# Redesigning an antibody against ribosome-binding factor A

The target was ribosome-binding factor A from the Patescibacteria group: MKGDRLIKLNKELQKAFGAFVERESNKESLITVTRCDISPDLKNVIVFISVFPEDKEDSVIKFLERRKWDAREYIKSRITTRVIPFVDFQIDYGDKNRRHIDSLLKKENL

The starting binder was an antibody Fv with heavy and light variable domains: VH: EVQLVESGGGLVKPGGSLKLSCTASGFTFSISEMSWVRQTPEKRLEWVAFINDNGRLKYYPDTVKGRFTISRDNAENTLYLQMSSLKSEDTAIYYCARFPPPSEYYWGLGTTLTVSS VL: DIQMTQSPSSLSASLGGRVTITCKASQDVRNKLAWYQHKPGKGPRLLIHYASKLAPGIPSRFSGSGSGRDYSFSISNLEPEDVATYYCLQFYGDESFGAGTKLELK

Backbone model:
Amino acid sequence: MKGDRLIKLNKELQKAFGAFVERESNKESLITVTRCDISPDLKNVIVFISVFPEDKEDSVIKFLERRKWDAREYIKSRITTRVIPFVDFQIDYGDKNRRHIDSLLKKENL
Amino acid sequence: EVQLVESGGGLVKPGGSLKLSCTASGFTFSISEMSWVRQTPEKRLEWVAFINDNGRLKYYPDTVKGRFTISRDNAENTLYLQMSSLKSEDTAIYYCARFPPPSEYYWGLGTTLTVSS
Amino acid sequence: DIQMTQSPSSLSASLGGRVTITCKASQDVRNKLAWYQHKPGKGPRLLIHYASKLAPGIPSRFSGSGSGRDYSFSISNLEPEDVATYYCLQFYGDESFGAGTKLELK
């Protein structure tokens, strides 16, 4: 699949998984789907999430891990691709990794 | 056809250890979440362990946490349950179960653990 | 922890009859509920998933209904092969089972 179609599909998936997570949430934490990364063959999608407060990340991953099949069923009616991807939920470490690297650089500059 | 075959059960004294195995066929094991479930002598069913497809995520109820370890070998299509510090309350038939995509639980025939002095 | 209260603990019914088993959850399980048949010497067999969906290969005389905390399971036109113990399972949270219902024929 060409790159522009993958970007568009990832945005469609982000909206669909965002709605799924909102429907399933118990309101004890804020779960946000920050981006999706679908494979070019469309067989797999990584759904990146952020969780507030951060100490709830493990419980949210546990919650979502048990709902991978439900999430996949949910998106079947919301995307038009012939192949429905298998779903993997992961914490979006982009911001967290940057903060960790910044902390390490501060220690070394001392 | 889906098949799950448990093995490794037996008689163990309290405080002992035992490792159960479950071999899988008829489905793609490496993309399946797996669980162990036990049936007590009182015929109650209790979940005792969960593992995700790549083995990175493992969950247990408090009754066995710290004593039981679930693991998998995706190359050999095999699920394991390492049990230690066994108690009489752990006496049960242990079932290997697939938490299914698409939406089916498949269960083995079970293997029996007896913890007795 | 989500607790499942299954009723009754045992049933006796005639061939060709109908039985109903109920499960009540301690909280809303959002239709993440399954019904299993278990016979001695065999592994449990999935009958109904997501509260009401018939599992593949299961006869339509098995049915499930309910939502929220309250779920029902029925067998119509009872056959001798239906002698078994039946369990509900919630999988909204960490899995938990009802205590079981033993079905016997008169």

The site centred on a helical stretch of the target rich in positive charge (Lys62, Arg66, Arg67, Lys68, Arg72), interspersed with acidic Glu65 and Asp70 and hydrophobic Ile61, Phe63 and Trp69. It also took in Arg23 to Asn26 and a strand carrying Phe86, Val87 and Asp88.

Binder residues are labelled heavy or light, and unlabelled residues belong to the target. Numbering runs sequentially along each chain. All structures and binding outcomes here were predicted by computer, not measured.

Trial 1. The starting design, the first running best, received heavy p.Leu57Tyr and light p.Tyr92Trp. The leucine had rested against Ile61 and Glu65, while the tyrosine lay against Phe63 and Arg67, its backbone hydrogen-bonded to the latter. The pair was predicted to weaken binding. The variant could not be placed reliably on the target, so whether either larger side chain fitted remained unclear.

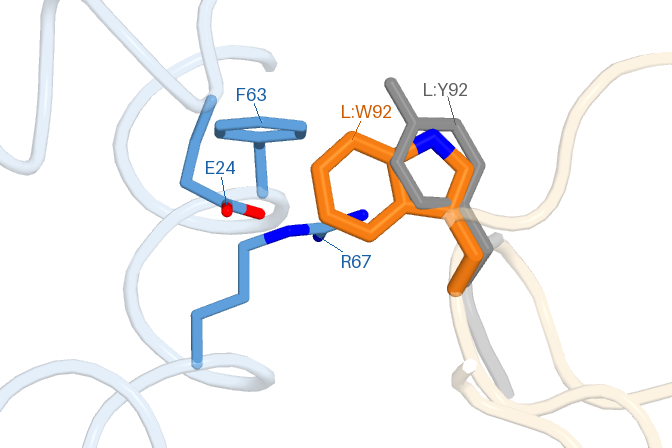
Light p.Tyr92Trp is overlaid on the earlier pose, with the old side chain gray, the new one orange, and target Glu24, Phe63 and Arg67 blue. These views use one predicted model apiece and draw its polar contacts as dashes; the text counts only contacts that most of the models share.

Trial 2. Heavy p.Phe50Asp replaced a ring that touched Arg66, and light p.Tyr92Asp replaced the one beside Phe63 and Arg67. The modelled interaction got weaker, and no dependable structure emerged. Acids might seem natural partners for arginines, but aromatic rings also suit their flat ends and long stems, and losing that packing may have outweighed any attraction.

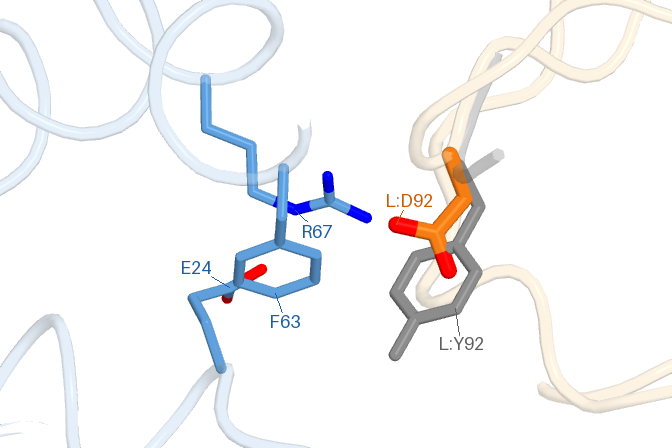
Light p.Tyr92Asp is overlaid on the earlier pose beside target Glu24, Phe63 and Arg67.

Trial 3. Light p.Tyr50Pro removed a hydrogen-bond partner of Asp70, while light p.Tyr92Phe took the hydroxyl off the ring against Phe63 and Arg67. By the model, this variant was less likely to bind. Its placement was uncertain, though proline could have distorted its loop as well as costing the bond.

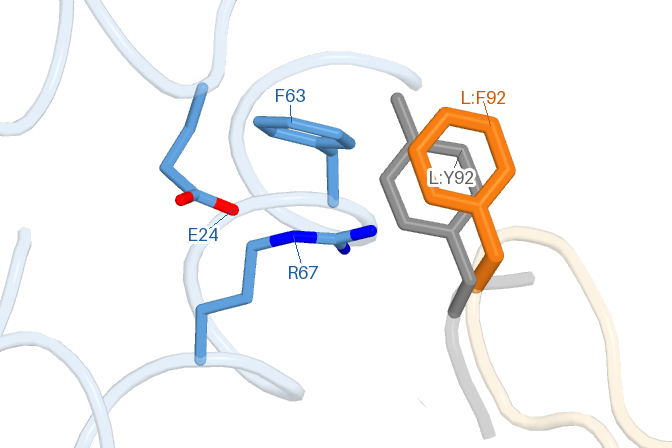
Light p.Tyr92Phe is superimposed on the earlier pose near target Glu24, Phe63 and Arg67.

Trial 4. Heavy p.Leu57Lys and p.Ser103Thr came with light p.Tyr50Arg and p.Glu95Gly. The leucine had touched Ile61 and Glu65, the serine had no lasting contact, the tyrosine bonded to Asp70, and the glutamate formed a salt bridge with Arg66. The set was predicted to be harmful. No trustworthy pose resulted, but adding positive charge while removing an acid plausibly suited this basic helix poorly.

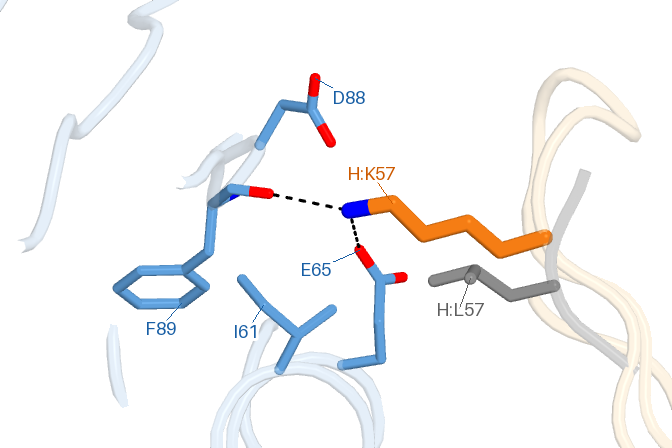
Heavy p.Leu57Lys is shown with target Ile61, Glu65, Asp88 and Phe89.

Trial 5. Heavy p.Leu57Lys, beside Ile61 and Glu65, was paired with heavy p.Pro101Lys, where proline had leaned on Trp69. The modelled interaction got stronger, making this the running best. Heavy Lys57 kept the packing and added salt bridges to Glu65 and Asp88 and a hydrogen bond to the Phe89 backbone, while heavy Lys101 still touched Trp69. Lysine can pack with its stem and bond with its tip, which may explain the gain, though neither substitution was tested alone.

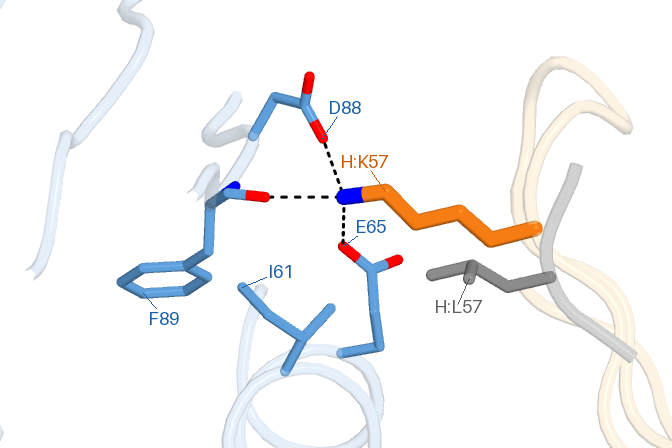
Heavy p.Leu57Lys appears among target Ile61, Glu65, Asp88 and Phe89.

Trial 6. The heavy chain took p.Glu33Ser, p.Phe50Leu, p.Asn52Tyr and p.Tyr59Ser. The glutamate had sat near like-charged Glu65, the phenylalanine against Glu65 and Arg66, and the tyrosine against Lys62 and Glu65, while the asparagine grazed Glu65 and Lys68. Predicted binding fell sharply, with no reliable pose. Losing two packing rings may have overwhelmed any relief from charge repulsion.

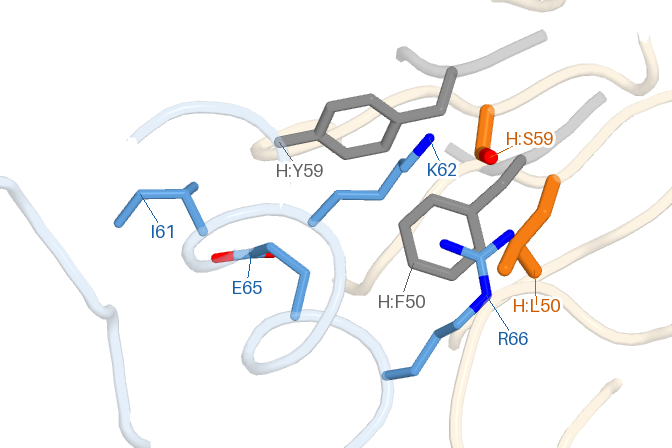
Heavy p.Tyr59Ser and p.Phe50Leu are overlaid on the earlier pose with target Ile61, Lys62, Glu65 and Arg66.

Trial 7. Heavy p.Asp53Gly, p.Lys57Phe and p.Pro100Asn joined light p.Tyr92Glu. The aspartate had brushed Lys68, the lysine bridged to Glu65 and Asp88, and the proline touched Arg66. The tyrosine had contacted Asn26, Phe63 and Arg67 and bonded to the backbones of Glu24 and Asn26. The combination was predicted to be very harmful. The complex was too uncertain to interpret, although giving up so many contacts was a likely cause.

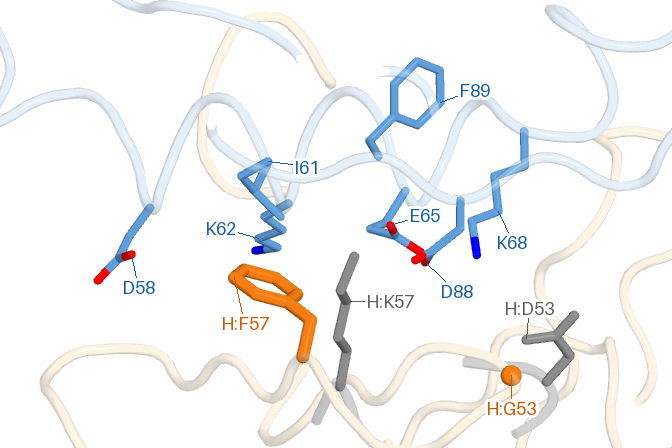
Heavy p.Lys57Phe and p.Asp53Gly are shown with target residues including Ile61, Glu65, Lys68 and Asp88.

Trial 8. Heavy p.Pro100Tyr changed the proline against Arg66, and light p.Lys32Tyr changed a lysine salt-bridged to Glu24 and Asp70. Together they were predicted to strengthen binding, and both were kept. Heavy Tyr100 lay against Arg66 and light Tyr32 hydrogen-bonded to Glu24. Elsewhere, heavy Asn52 gained a bond to Glu65 and light Tyr50 lost its bond to Asp70. More aromatic surface and less positive charge perhaps suited the nearby arginines enough to repay the lost bridges.

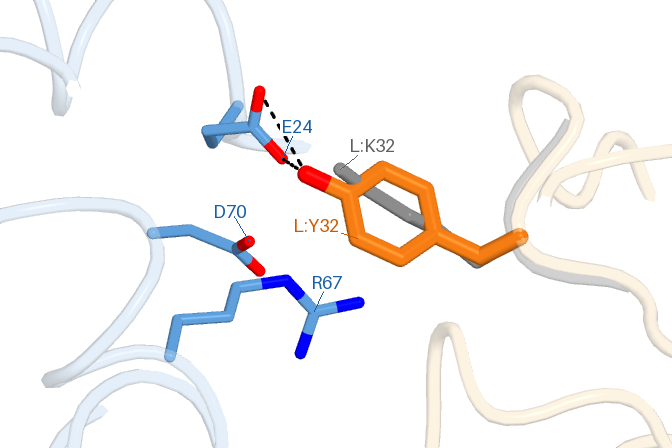
Light p.Lys32Tyr is drawn with target Glu24, Arg67 and Asp70.

Trial 9. Heavy p.Tyr59Lys and p.Tyr100Trp accompanied light p.Phe91Trp and p.Asp94Trp. The tyrosines had touched Lys62 and Arg66 respectively, the phenylalanine skimmed Arg67, and the aspartate bridged to Lys62 and Arg66. The modelled interaction became much weaker, and its geometry was unresolved. Adding a lysine and removing an acid near Lys62 probably spoiled the charge match, and three tryptophans may have crowded the interface.

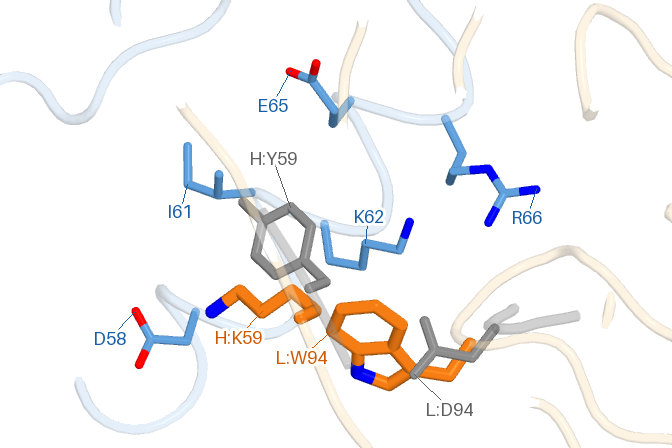
Heavy p.Tyr59Lys and light p.Asp94Trp appear with target Asp58, Ile61, Lys62, Glu65 and Arg66.

Trial 10. Light p.Gly93Asp altered a glycine in marginal contact with Arg66 and Arg67. It was predicted to be helpful and entered the running best. The aspartate formed a salt bridge with Lys62, the likeliest source of the gain. Heavy Glu33 also gained a bond to Trp69, light Arg30 bonded to the Glu24 backbone, and light Tyr32 met Phe63. Heavy Lys57 lost its salt bridges and its bond to Phe89, suggesting that these were dispensable.

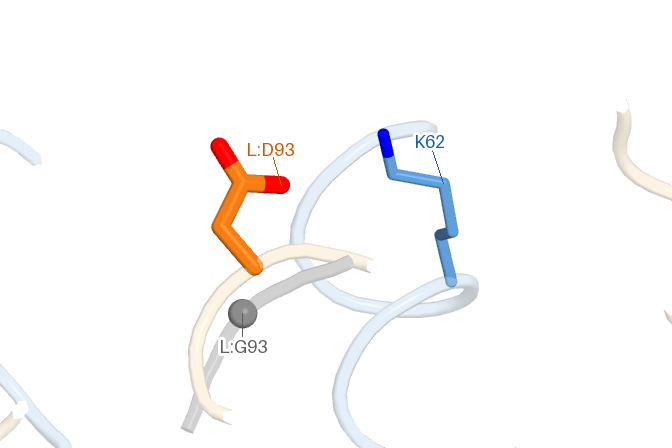
Light p.Gly93Asp is shown beside target Lys62.

Trial 11. Heavy p.Phe99Ala shortened a residue with no persistent target contact, and light p.Phe91Thr changed one whose backbone bonded to Arg67. The model made binding far less likely. Light Thr91 kept that bond and added another to Arg67, but heavy Ile31 and heavy Glu33 let go of Trp69, and light Arg30 lost its bond to Glu24. One or both rings may have supported the loops from within.

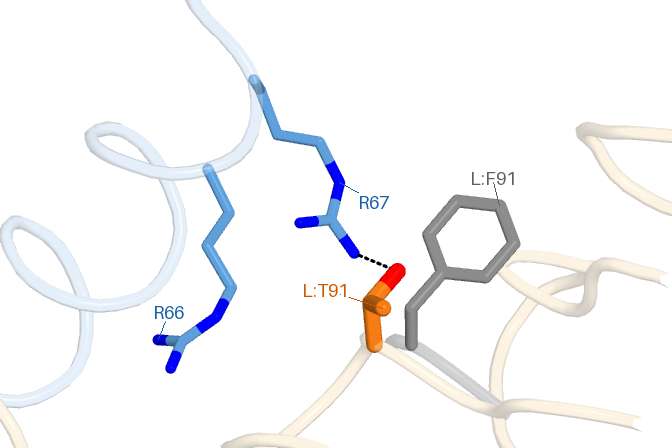
Light p.Phe91Thr is drawn with target Arg66 and Arg67.

Trial 12. Heavy p.Phe99Ala and light p.Phe91Thr returned alongside heavy p.Glu33Pro and p.Tyr105Arg. Heavy Glu33 had bonded to Trp69 and the light Phe91 backbone to Arg67, while the other two had no regular target partner. Predicted binding strengthened, and all four were carried forward. Heavy Pro33 only grazed Glu65, light Thr91 kept the backbone bond, and heavy Tyr100 moved from Arg66 onto Lys68 and Trp69, although light Asp94 lost its bridge to Arg66. One or both added substitutions thus reversed the preceding result, possibly by removing an acid near Glu65 or letting the loops settle differently.

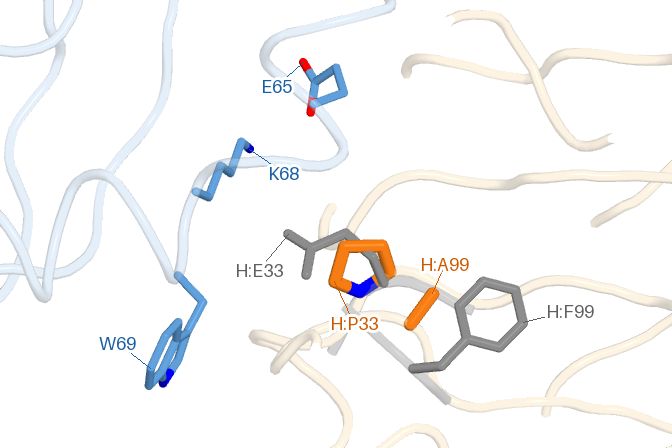
Heavy p.Glu33Pro and p.Phe99Ala appear with target Glu65, Lys68 and Trp69.

Trial 13. Heavy p.Asp53Ile replaced an acid that bridged to Lys68 but lay near Glu65, and heavy p.Tyr59Trp enlarged the ring against Lys62. This pair was predicted to weaken binding. The isoleucine scarcely reached Lys68, whereas the tryptophan bonded to Asp58 and covered Ile61, Lys62 and Glu65. Heavy Lys57 lost its contact with Glu65, so the larger ring may have gained ground at a neighbour's expense.

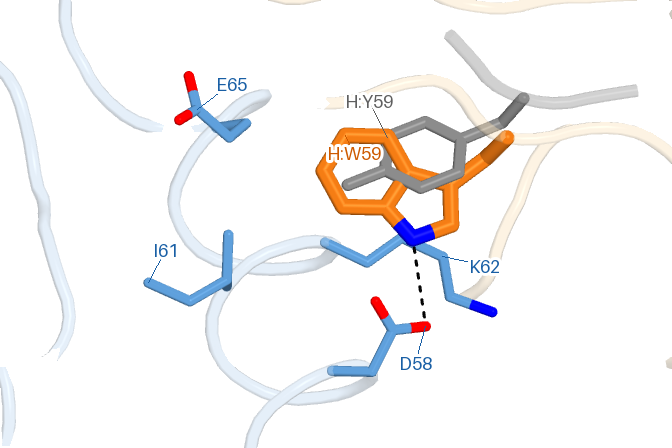
Heavy p.Tyr59Trp is shown with target Asp58, Ile61, Lys62 and Glu65.

Trial 14. Heavy p.Pro33Glu and p.Tyr100Pro restored two starting residues, replacing the proline that brushed Glu65 and the tyrosine against Lys68 and Trp69. The modelled interaction got far weaker. Heavy Glu33 again faced like-charged Glu65, and heavy Pro100 hardly met Trp69. Repulsion and lost packing could both have contributed.

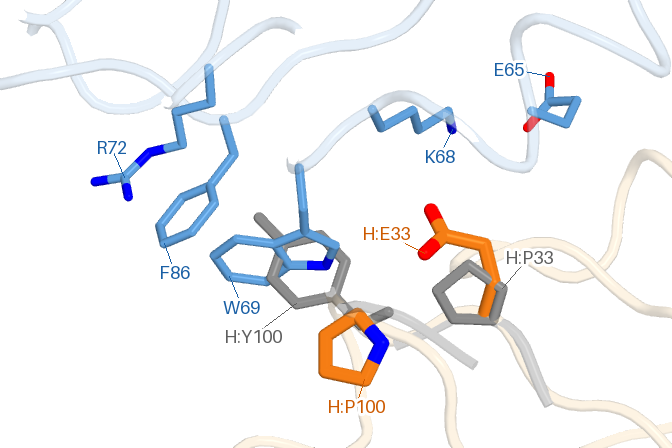
Heavy p.Tyr100Pro and p.Pro33Glu are drawn with target Glu65, Lys68, Trp69, Arg72 and Phe86.

Trial 15. Heavy p.Asn52Arg changed an asparagine that nestled against Glu65 and hydrogen-bonded to it. This substitution was predicted to weaken binding greatly. The arginine made salt bridges with Glu65 and Asp88, but it also approached positive Lys68, and heavy Lys57 came away from Glu65. A short, neutral side chain apparently fitted these mixed charges better.

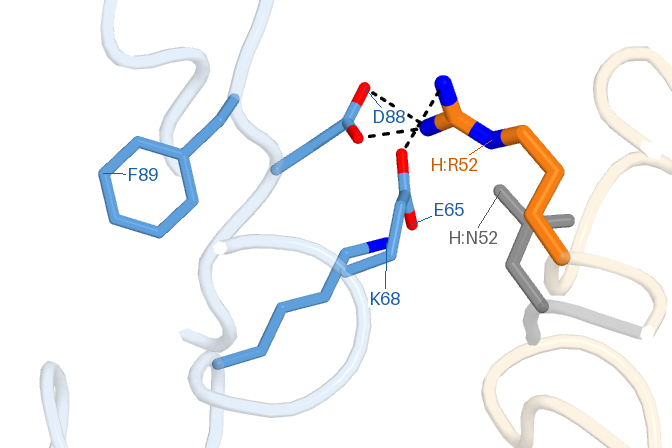
Heavy p.Asn52Arg appears among target Glu65, Lys68, Asp88 and Phe89.

Trial 16. Heavy p.Asp53Arg reversed the charge of the residue bridging to Lys68 near Glu65. It was predicted to be harmless but no real help, so the running best stood. The arginine bonded to Asn44 and formed a salt bridge with Asp88, seemingly trading one set of polar contacts for another of similar worth.

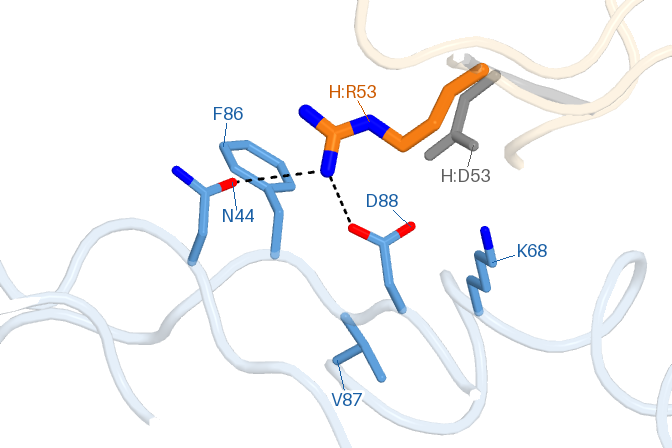
Heavy p.Asp53Arg is shown with target Asn44, Lys68, Phe86, Val87 and Asp88.

Trial 17. Heavy p.Ile31Thr, p.Asp53Tyr and p.Lys101Asn were combined with light p.Arg30Asn. In that order, the old residues had touched Phe86, bridged to Lys68, rested on Trp69, and bonded to the backbones of Arg23 and Glu24. By the model, the variant was much less likely to bind. Heavy Tyr53 bonded to Asp88 and heavy Asn101 stayed on Trp69, but heavy Thr31 and light Asn30 held no stable contact. Those smaller side chains probably released both edges of the site.

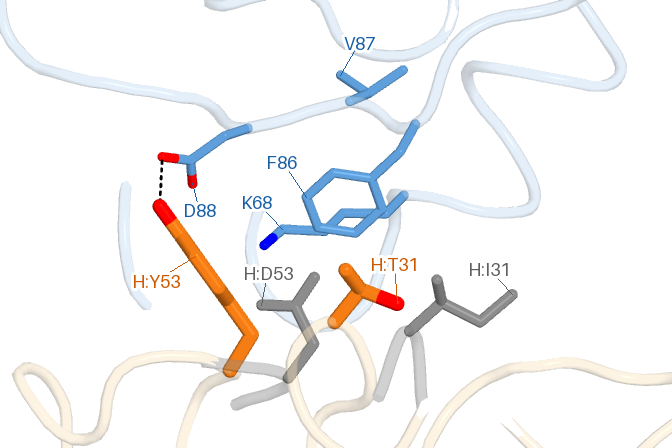
Heavy p.Asp53Tyr and p.Ile31Thr are drawn with target Lys68, Phe86, Val87 and Asp88.

Trial 18. Heavy p.Tyr100Val replaced the ring against Lys68 and Trp69, and light p.Tyr92Leu replaced the ring against Phe63. A large loss of binding was predicted. The valine kept only Trp69, the leucine still met Phe63, and light Arg30 lost its bond to Arg23. Smaller aliphatic groups seemed unable to stand in for tyrosine at one or both positions.

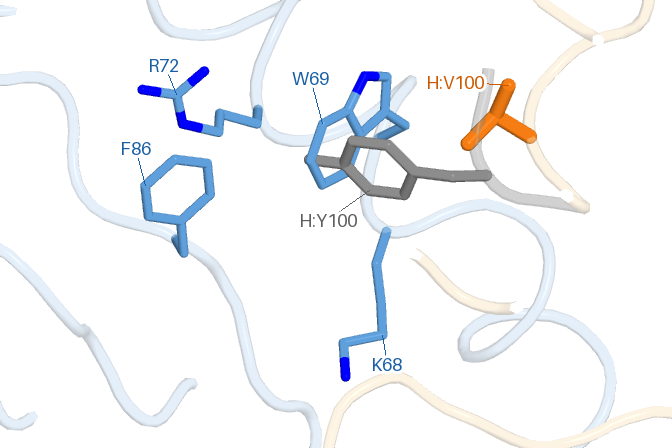
Heavy p.Tyr100Val appears with target Lys68, Trp69, Arg72 and Phe86.

The best design overall came from trial 12 and was predicted to bind far better than the start. It carried heavy p.Glu33Pro, p.Leu57Lys, p.Phe99Ala, p.Pro100Tyr, p.Pro101Lys and p.Tyr105Arg, with light p.Lys32Tyr, p.Phe91Thr and p.Gly93Asp.

Its sequence was: VH: EVQLVESGGGLVKPGGSLKLSCTASGFTFSISPMSWVRQTPEKRLEWVAFINDNGRKKYYPDTVKGRFTISRDNAENTLYLQMSSLKSEDTAIYYCARAYKPSERYWGLGTTLTVSS VL: DIQMTQSPSSLSASLGGRVTITCKASQDVRNYLAWYQHKPGKGPRLLIHYASKLAPGIPSRFSGSGSGRDYSFSISNLEPEDVATYYCLQTYDDESFGAGTKLELK

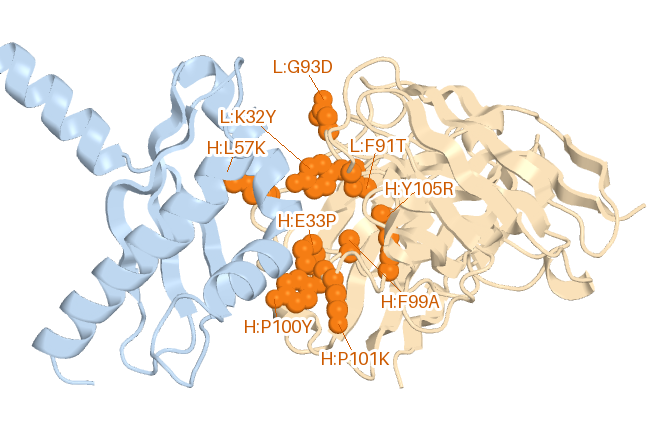
The final complex shows the target in pale blue and the binder in pale orange, with side chains that differ from the start as orange spheres.

For this target, the predictions favored acids at light positions 93 to 95, facing Lys62 and Arg66, with light Asp93 the only gain shown in isolation. They also favored aromatic packing along the helix: heavy Phe50 on Glu65 and Arg66, heavy Tyr59 on Lys62, heavy Tyr100 on Lys68 and Trp69, and light Tyr32 and light Tyr92 on Phe63. Heavy Lys101 and heavy Pro102 added cover for Trp69. At the edges, the preferred design had hydrophobic heavy Ile31 on Phe86 and a long hydrogen-bond donor, light Arg30, reaching the backbone of Arg23 and Glu24. Support for these packing and edge positions came from modelled contacts and combined substitutions, so their individual worth remained uncertain.

Near Glu65, the predictions favored small, neutral asparagine at heavy 52 and possibly an uncharged residue at heavy 33, while heavy 53 accepted either aspartate or arginine. They argued against arginine at heavy 52, stripping rings from the interface, and shrinking heavy Phe99 and light Phe91 together without accompanying changes. An extra salt bridge or hydrogen bond did not by itself ensure stronger predicted binding.